# Mutating a nanobody against a Paracoccus sensory transduction regulator

Target, the sensory transduction regulator from Paracoccus: MAQLDHRIQADETHPIDIAEAVALRRGWEFQRMADDQIAVTIRGQWRDHALTLAWSGRDEMLRLICCFDLDPPEARMPALYQLLNLVNDEVWDGSFAFWPQQRVMVWRYGLVLSGQALAEDGQIDCMIRSAVENCERFHPSFQSACRGGEPEAALALALPVALARAA

Starting nanobody, numbered sequentially along the chain: EVQLVESGGGLVQPGGSLRLSCAASDYISNFFWIGWYRQAPGKGREFVAAIILNIKTEYADSVKGRFTISRDNSKNTVYLQMNSLRAEDTAVYYCAASDLEGSTYLYWGQGTQVTVSS

Predicted complex (target, then binder):
């Protein structure tokens, strides 16, 4: 290879091509939606997790979004928001947000590749698994808050990281 | 701004079928969530079905087995095939979508009327 230029158009491998290769190697079900977008389904202990990776050429960012349904009663929304703050204080590799009209808890992460950074399969493999692990880890907490649990007690119901990684 | 236009509503007898269409002004692969809500007179808006993350479908319990959501990316259109229609399915059906930019904002269509009566 003559020169290494980490811009996607000058590199030989697009981040979404790498994501596809990771999904193939891991045996995850996936569908390539476009040159810059892939949808992946990963079996967890609790459920199958659907996630999408999308490349933003403008921002030079590989974005990941993963979600699960959550149906909090209106009266429980303040407790859910308090729990979200506590959960997000526990994580560094993304964050949760609740989208009430879509009725989903959403996990998002952005891998910045600007500044001549190159995407590597280990980074992409890790961000995908981390999304599933965190959804697995904290779904009991979110469900408890919806059912009347106090936010701090609900946080304590999060699964150990080792158990979430079994997914 | 994203525009969503529903069509295919109408009057149908119980047990009949209709197919609703939602045409989007943008590529539907750019939507994190696209789906259908409905609103009967005097009632609140009720979730019906959605395509989430371009691969996962979810249905309200009241329509599972009778309704099918699907997409045609080449036409930027989402469909709701409604079979075995019942009087309680009578409502204005709204297409709604949110994009992958992470906004909680839903774009809404204007709605199409579905009436199920003998």
């Amino acid at each position: 290879m003559a020169q290494l230029d980490h811009r996607i158009q000058a590199d030989e491998t697009h981040p979404i091509d790498i994501a596809e290769a990771v999904a193939l190697r891991r045996g995850w079900e996936f569908q390539r939606m476009a040159d810059d977008q892939i949808a992946v389904t990963i079996r967890g202990q609790w459920r199958d997790h659907a996630l999408t990776l999308a490349w933003s050429g403008r921002d030079e960012m590989l974005r990941l979004i993963c979600c699960f349904d959550l149906d909090p009663p209106e009266a429980r929304m303040p407790a859910l928001y308090q729990l979200l703050n506590l959960v997000n204080d526990e994580v560094w590799d993304g964050s949760f947000a609740f989208w009430p009209q879509q009725r989903v808890m959403v996990w998002r992460y952005g891998l910045v590749l600007s500044g001549q950074a190159l995407a590597e399969d280990g980074q992409i493999d890790c961000m995908i698994r981390s999304a599933v692990e965190n959804c697995e880890r904290f779904h009991p907490s979110f469900q408890s808050a919806c059912r009347g649990g106090e936010p701090e007690a609900a946080l304590a119901l999060a699964l150990p990281v080792a158990l979430a990684r079994a997914a | 701004e994203v525009q969503l236009v529903e069509s295919g509503g109408g009057l149908v007898q119980p047990g009949g079928s209709l197919r609703l269409s939602c045409a989007a002004s943008d590529y539907i692969s750019n939507f994190f969530w696209i789906g259908w809500y409905r609103q009967a007179p005097g009632k609140g808006r009720e979730f019906v079905a959605a395509i989430i993350l371009n691969i996962k479908t979810e249905y309200a319990d009241s329509v599972k087995g009778r309704f099918t959501i699907s997409r045609d990316n080449s036409k930027n259109t989402v469909y709701l095939q409604m079979n075995s229609l019942r009087a309680e399915d009578t409502a204005v059906y709204y297409c709604a979508a949110s994009d992958l930019e992470g906004s909680t904002y839903l774009y809404w269509g204007q709605g199409t009327q579905v009436t199920v009566s003998s």

All structures and binding outcomes here are computed, and none has been tested by experiment.

## Trial 1

In the binder's CDR3, D99 has no stable target contact, while L106 rests against target Q101 and Q102. In brief, what is the predicted consequence of D99I with L106S?

Result: A large decline, so the starting design stays. No reliable pose emerges. Serine may be too small to replace leucine's packing, though D99I could also contribute.

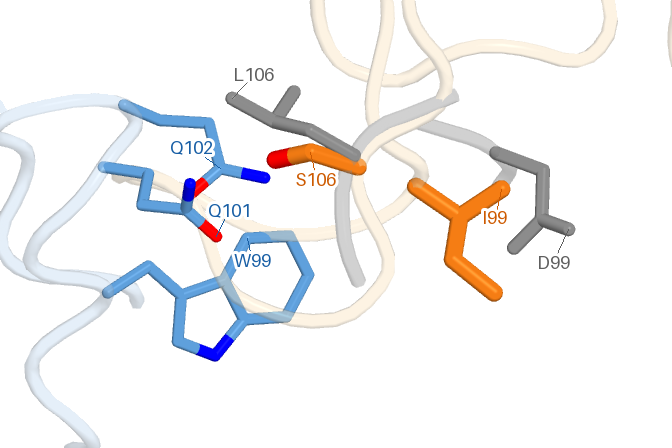
L106S and D99I on the earlier pose near target W99, Q101 and Q102, with old side chains gray, new ones orange and target residues blue. Only one of the repeated predictions is pictured each time, with dashes for its possible hydrogen bonds; the discussion ignores those that don't recur across predictions.

## Trial 2

Binder W33 in CDR1 touches target Q102. In CDR3, S103 grazes target W99 and Q102, and T104 lies against W99 with a backbone hydrogen bond to Q102. Is predicted binding gained or reduced with W33F, S103T and T104S?

Result: Gained, and all three mutations carry forward. F33 and S104 keep their predecessors' contacts, T103 brushes target W99 and R108, and binder E101 adds a backbone hydrogen bond to target R63. Smaller side chains beside Q102 may let the loops settle better.

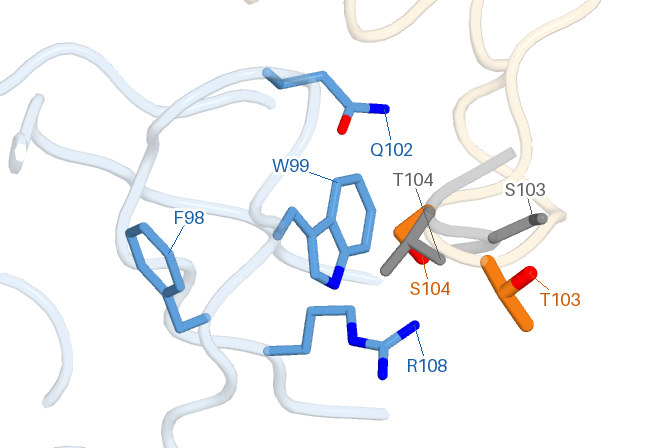
T104S and S103T with target F98, W99, Q102 and R108.

## Trial 3

In CDR3, binder S98 hydrogen-bonds to target Q102 and L100 leans on target Q37. What is the expected effect of S98D and L100K?

Result: They are expected to enhance binding, and both join the best design so far. D98 has no lasting contact and K100 only skims target R63. Binder F32 trades target C67, W99 and V104 for T52 and A54. These contacts do not readily explain the gain.

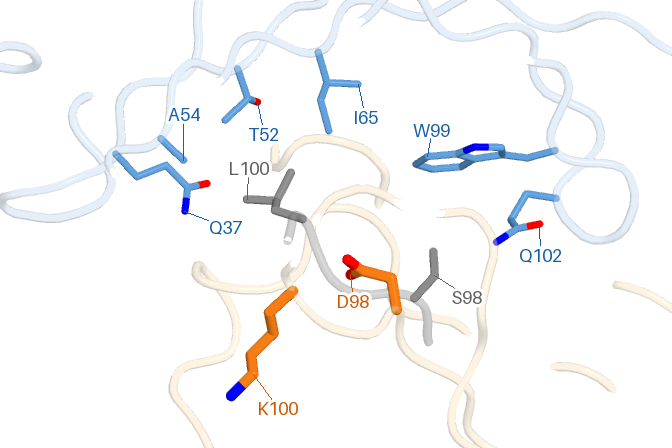
L100K and S98D with target Q37, T52, A54, I65, W99 and Q102.

## Trial 4

Binder E101 forms salt bridges with target R58 and R63, despite nearby D59, and a backbone hydrogen bond to R63. T103 brushes target W99 and R108, and S104 meets W99 and Q102. How would you sum up the predicted effect of E101P, T103K and S104Q?

Result: A steep decline, with no dependable pose, and the mutations are dropped. Proline removes the charge that pairs with the arginines, while lysine brings positive charge near R108. Either could hurt, as could glutamine's bulk.

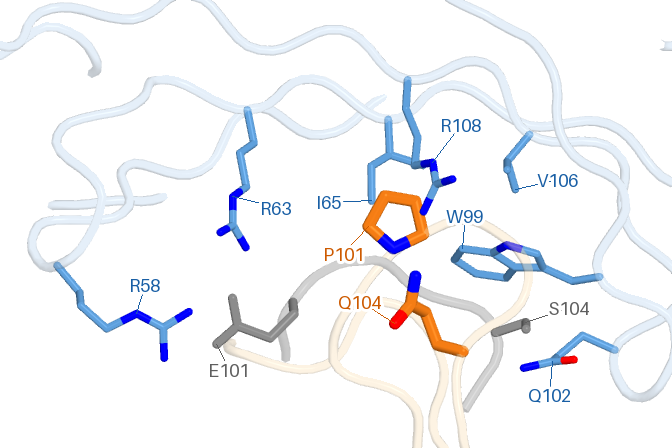
E101P and S104Q on the earlier pose, with target R58, R63, I65, W99, Q102, V106 and R108.

## Trial 5

Binder F32 in CDR1 sits against target T52, A54 and I65. E58 in CDR2 touches target D69, a like charge. Does modelled binding rise or fall with F32N and E58F?

Result: It falls, and neither is kept. F58 contacts target D69 and V104 without the repulsion, but N32 only grazes I65, and binder N54 loses its hydrogen bond to target Q37. Losing the ring's packing on the target's strands probably outweighs any relief at 58.

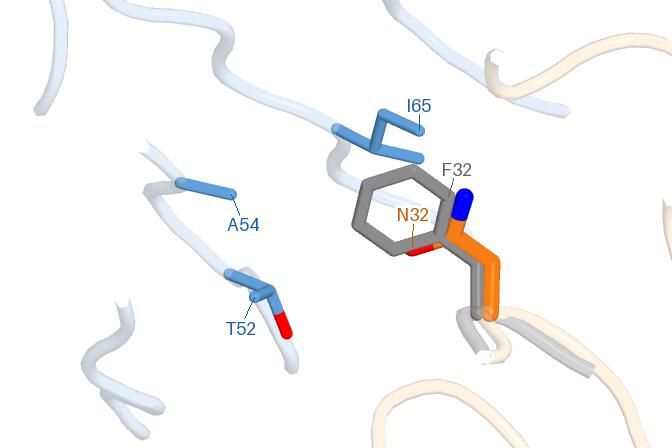
F32N with target T52, A54 and I65.

## Trial 6

Binder F33 touches target Q102, while S104 lies against target W99 and bonds to Q102 through the backbone. What should we expect from F33W and S104T, which restore the starting residues?

Result: Much weaker predicted binding, so F33 and S104 stay. W33 still touches Q102 and T104 still meets W99, but the backbone bond to Q102 disappears, as does binder N54's bond to target Q37. This supports the smaller pair without showing which member matters more.

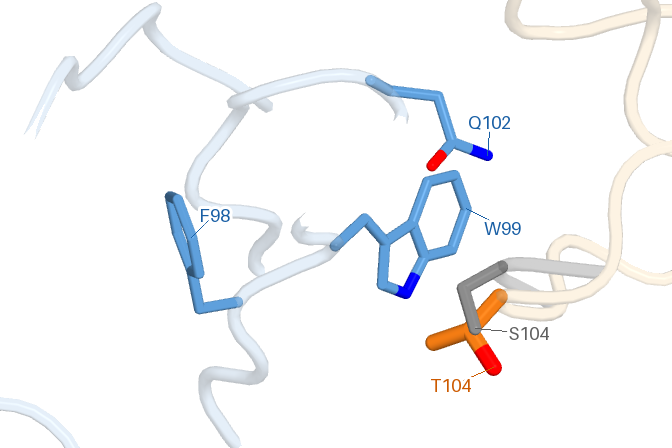
S104T with target F98, W99 and Q102.

## Trial 7

Binder F33 rests on target Q102, and E58 sits beside target D69. In short, what is the computed consequence of F33I and E58P?

Result: A large decline, and both are discarded. The binder shifts: I33 touches target W99 and Q102, P58 moves to Q102, and binder F32 leaves target T52 and A54. Proline may distort the strand at the end of CDR2, or isoleucine may substitute poorly for a flat ring.

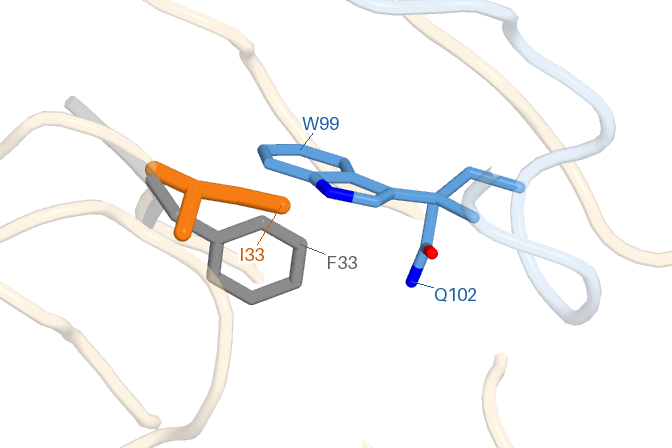
F33I with target W99 and Q102, the old binder laid onto the new pose.

## Trial 8

Binder F32 covers target T52, A54 and I65, and L106 lies along target Q101 and Q102. Is predicted binding gained or reduced with F32E and L106S?

Result: Greatly reduced, with no credible pose, so neither is kept. Burying glutamate on a largely nonpolar patch is probably costly. L106S also featured in trial 1, which makes it a suspect too.

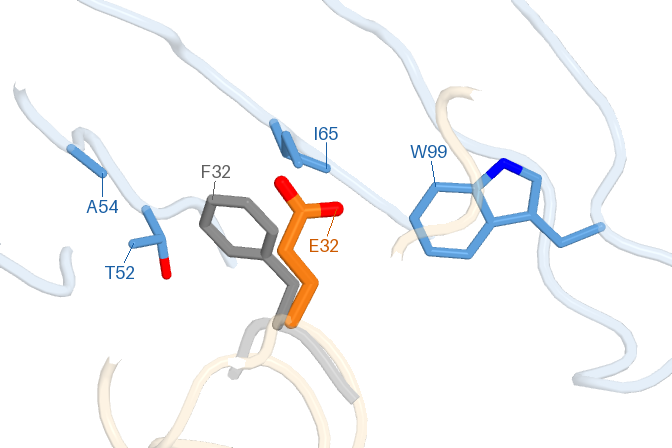
F32E on the earlier pose, with target T52, A54, I65 and W99.

## Trial 9

Binder F32 contacts target T52, A54 and I65, while S104 meets target W99 and Q102. What effect are F32H and S104A expected to have?

Result: Essentially none on predicted binding, and the best design so far stands. H32 lies against I65 and W99, and A104 preserves both the W99 contact and the backbone bond to Q102. Another ring seems tolerable at 32, and small size may matter more than a hydroxyl at 104.

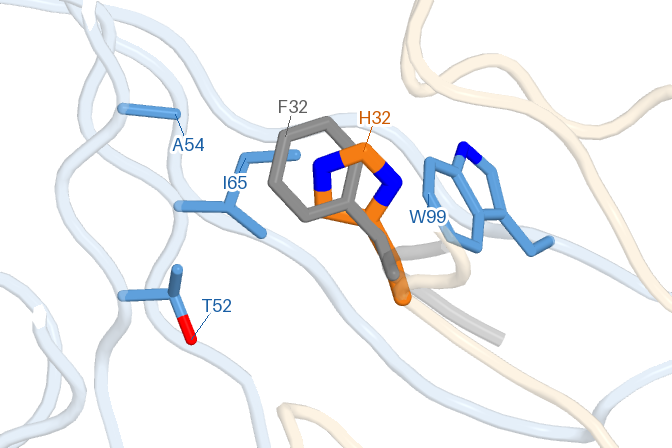
F32H with target T52, A54, I65 and W99.

## Trial 10

Binder L53 in CDR2 nestles against target T52, I65, C66 and C67, with a backbone hydrogen bond to T52. L106 touches target Q101 and Q102. What is the predicted consequence of L53F and L106Q?

Result: Decline. Both leucines stay. In a shifted pose, F53 keeps the backbone bond and lies against target I65, C67, W99 and V106. Q106 makes no consistent contact, and binder Y37 loses its hydrogen bond to target Q101. The larger ring may displace the binder just as glutamine loosens its hold.

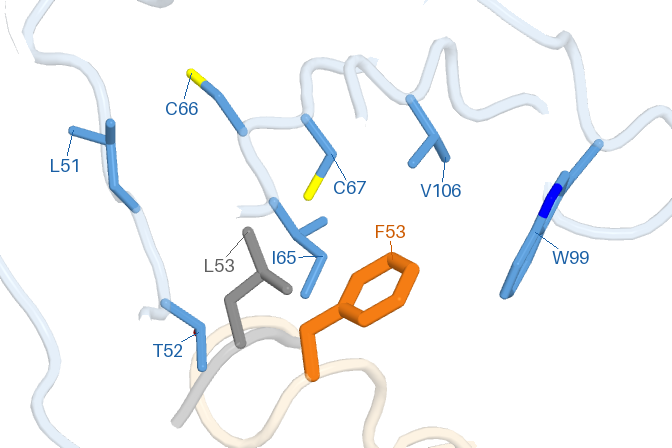
L53F with target L51, T52, I65, C66, C67, W99 and V106.

## Trial 11

Binder F33 contacts target Q102, and T103 lightly touches target W99 and R108. Do F33E and T103A strengthen or weaken modelled binding?

Result: They weaken it sharply, leaving no trustworthy pose, and are dropped. Since T103 contributes little contact, exchanging the ring at 33 for a charge is the likelier cause, though it is not tested alone.

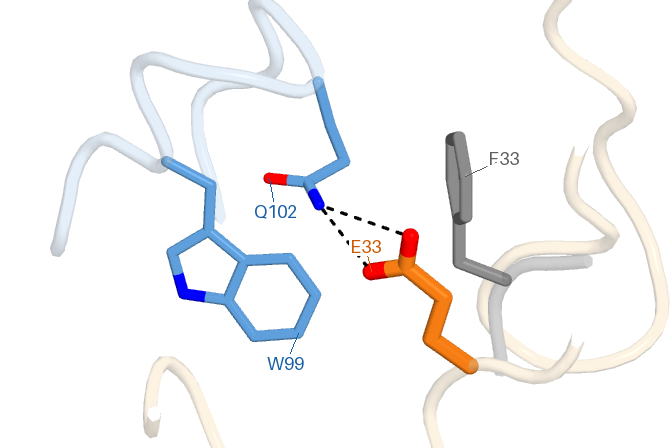
F33E with target W99 and Q102.

## Trial 12

Binder S29 in CDR1 touches target M33 and makes a backbone hydrogen bond to target Q37. E58 sits against the like-charged target D69. What is the expected effect of S29Y and E58M?

Result: They are expected to enhance binding, and both carry forward. Y29 keeps serine's contacts and extends to target A34, M58 touches target D69 and V104, and binder L53 adds target L51. More nonpolar contact and less charge repulsion could both help.

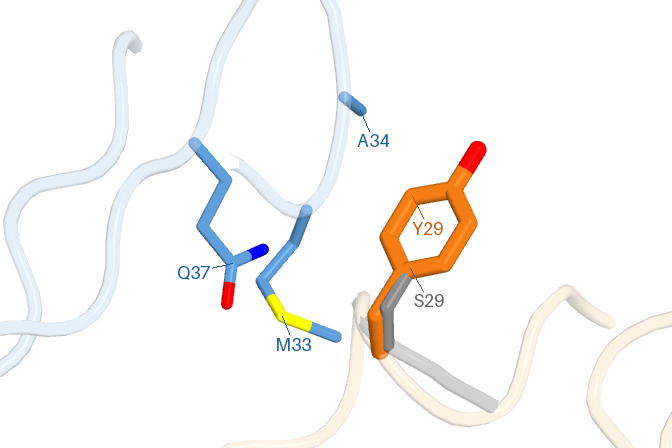
S29Y with target M33, A34 and Q37.

## Trial 13

Binder Y29 meets target M33, A34 and Q37, I52 in CDR2 rests on target C67, and G102 in CDR3 makes a backbone hydrogen bond to target R108. Briefly, what is predicted for Y29M, I52D and G102L?

Result: A large decline in binding, with no reliable pose, and none is kept. Aspartate puts charge at a nonpolar contact, and leucine may crowd a turn that suits glycine. The contributions cannot be separated.

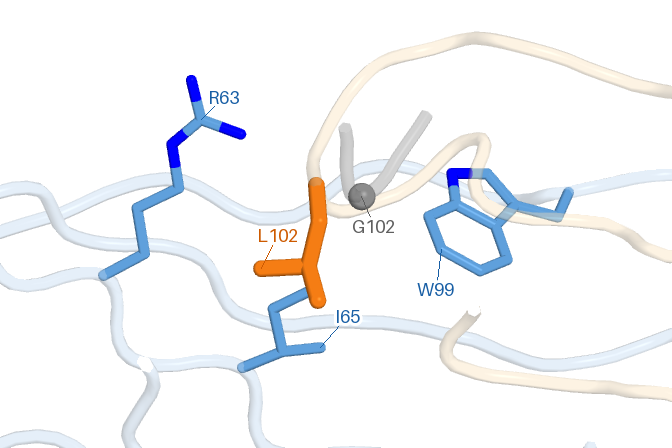
G102L on the earlier pose, with target R63, I65 and W99.

## Trial 14

Binder I52 touches target C67, S104 meets target W99 and Q102, and L106 lies along target Q101 and Q102. Is predicted binding gained or reduced with I52F, S104F and L106F?

Result: Heavily reduced, and all are discarded. The model finds no convincing pose. Adding three rings probably overfills the interface, particularly where a small serine sat.

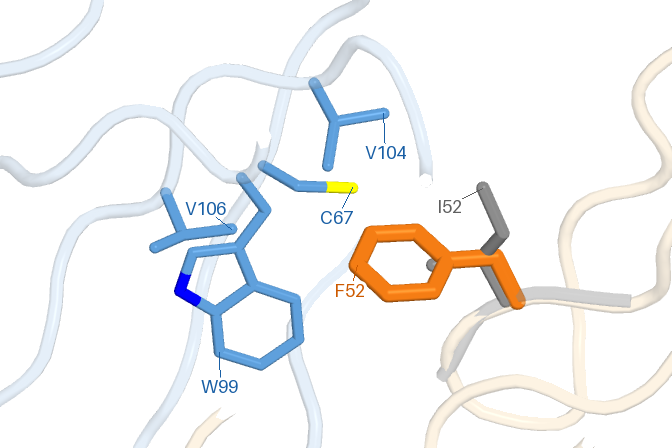
I52F with target C67, W99, V104 and V106.

## Trial 15

Binder F33 touches target Q102, E101 pairs with target R58 and R63, and G102 bonds to target R108. What should F33L, E101N and G102S do to binding?

Result: They are expected to diminish it greatly and are not kept. No dependable pose appears. Neutral asparagine cannot form salt bridges, although losing the ring or glycine's flexibility may matter as well.

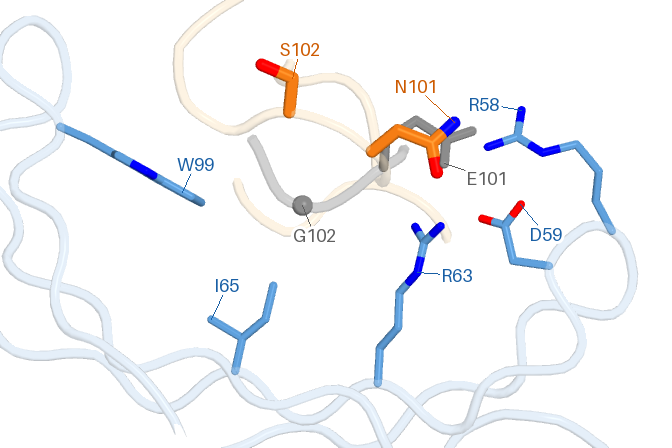
E101N and G102S on the earlier pose, with target R58, D59, R63, I65 and W99.

## Trial 16

Binder Y29 covers target M33 and A34 and bonds to Q37, while S104 contacts target W99 and Q102. What is the modelled consequence of Y29W and S104T?

Result: Decline. Y29 and S104 stay. T104 adds a hydrogen bond to Q102, but W29 loses A34, binder E101 loses its backbone bond to target R63, and binder K56 nears the like-charged target R47. Together with trials 2 and 6, this hints that threonine fits less well than serine, though it never changes alone.

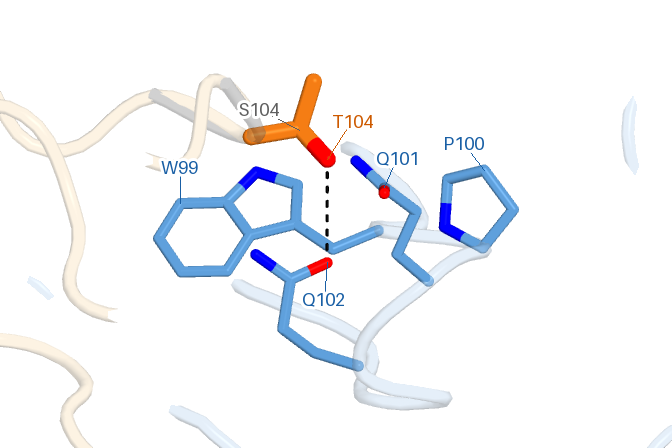
S104T with target W99, P100, Q101 and Q102.

## Trial 17

Binder F33 touches target Q102, G102 bonds to target R108, and L106 rests against target Q101 and Q102. Does predicted binding rise or fall with F33I, G102R and L106D?

Result: It falls steeply, with no credible pose, and the mutations are dropped. Arginine brings bulk and positive charge toward the target's own arginines, while the other mutations alter the packing around Q102. Any of these could be responsible.

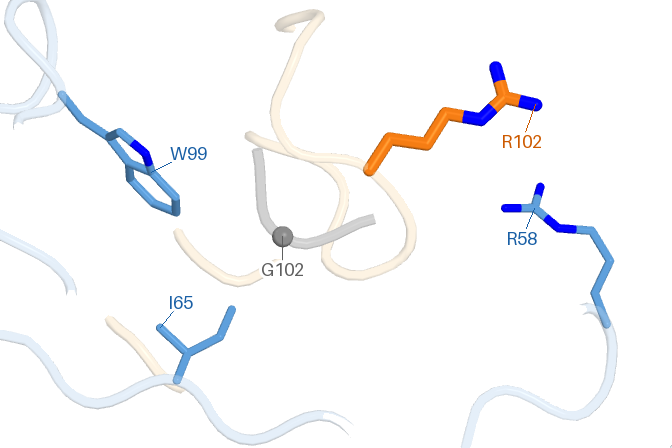
G102R on the earlier pose, with target R58, I65 and W99.

## What does this target want from a binder?

The overall best design comes from trial 12 and carries S29Y, W33F, E58M, S98D, L100K, S103T and T104S. It has a confidently modelled interface and is predicted to bind far better than the start.

Final sequence: EVQLVESGGGLVQPGGSLRLSCAASDYIYNFFFIGWYRQAPGKGREFVAAIILNIKTMYADSVKGRFTISRDNSKNTVYLQMNSLRAEDTAVYYCAADDKEGTSYLYWGQGTQVTVSS

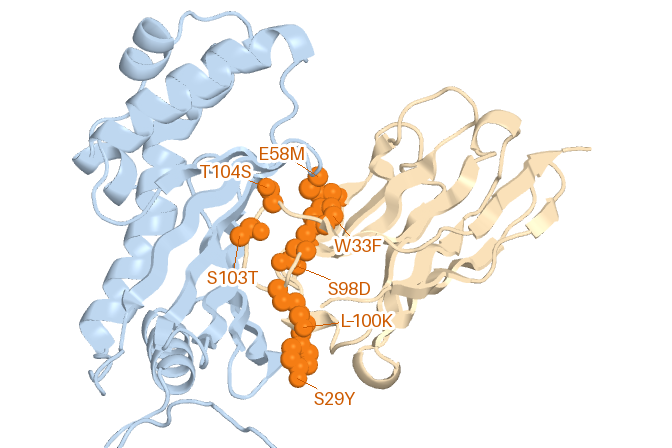
The whole final complex, with the target pale blue, the binder pale orange and side chains that differ from the start as orange spheres.

Every trial combines mutations, so preferences at single positions are inferences. Across the target's strands, the predictions favor nonpolar cover: a ring at binder 32 over target A54 and I65, and aliphatic I52, L53 and I55 over target A39, A50, I65 and C67. At target M33, A34 and Q37, they favor binder Y29, with N54 hydrogen-bonding to Q37. Near target D69, they favor neutral M58 beside K56, which forms a salt bridge with it.

Around target W99, Q101 and Q102, the predictions favor phenylalanine at binder 33, serine or alanine at 104, leucine at 106 and framework Y37 bonding to the Q101 backbone. The target's arginines suit an acidic binder E101, facing R58 and R63, followed by G102, bonding to R108.

The predictions argue against charge at binder 32, 33 or 52, polar replacements for L106, extra bulk at 102 or 104, and losing the negative charge at 101.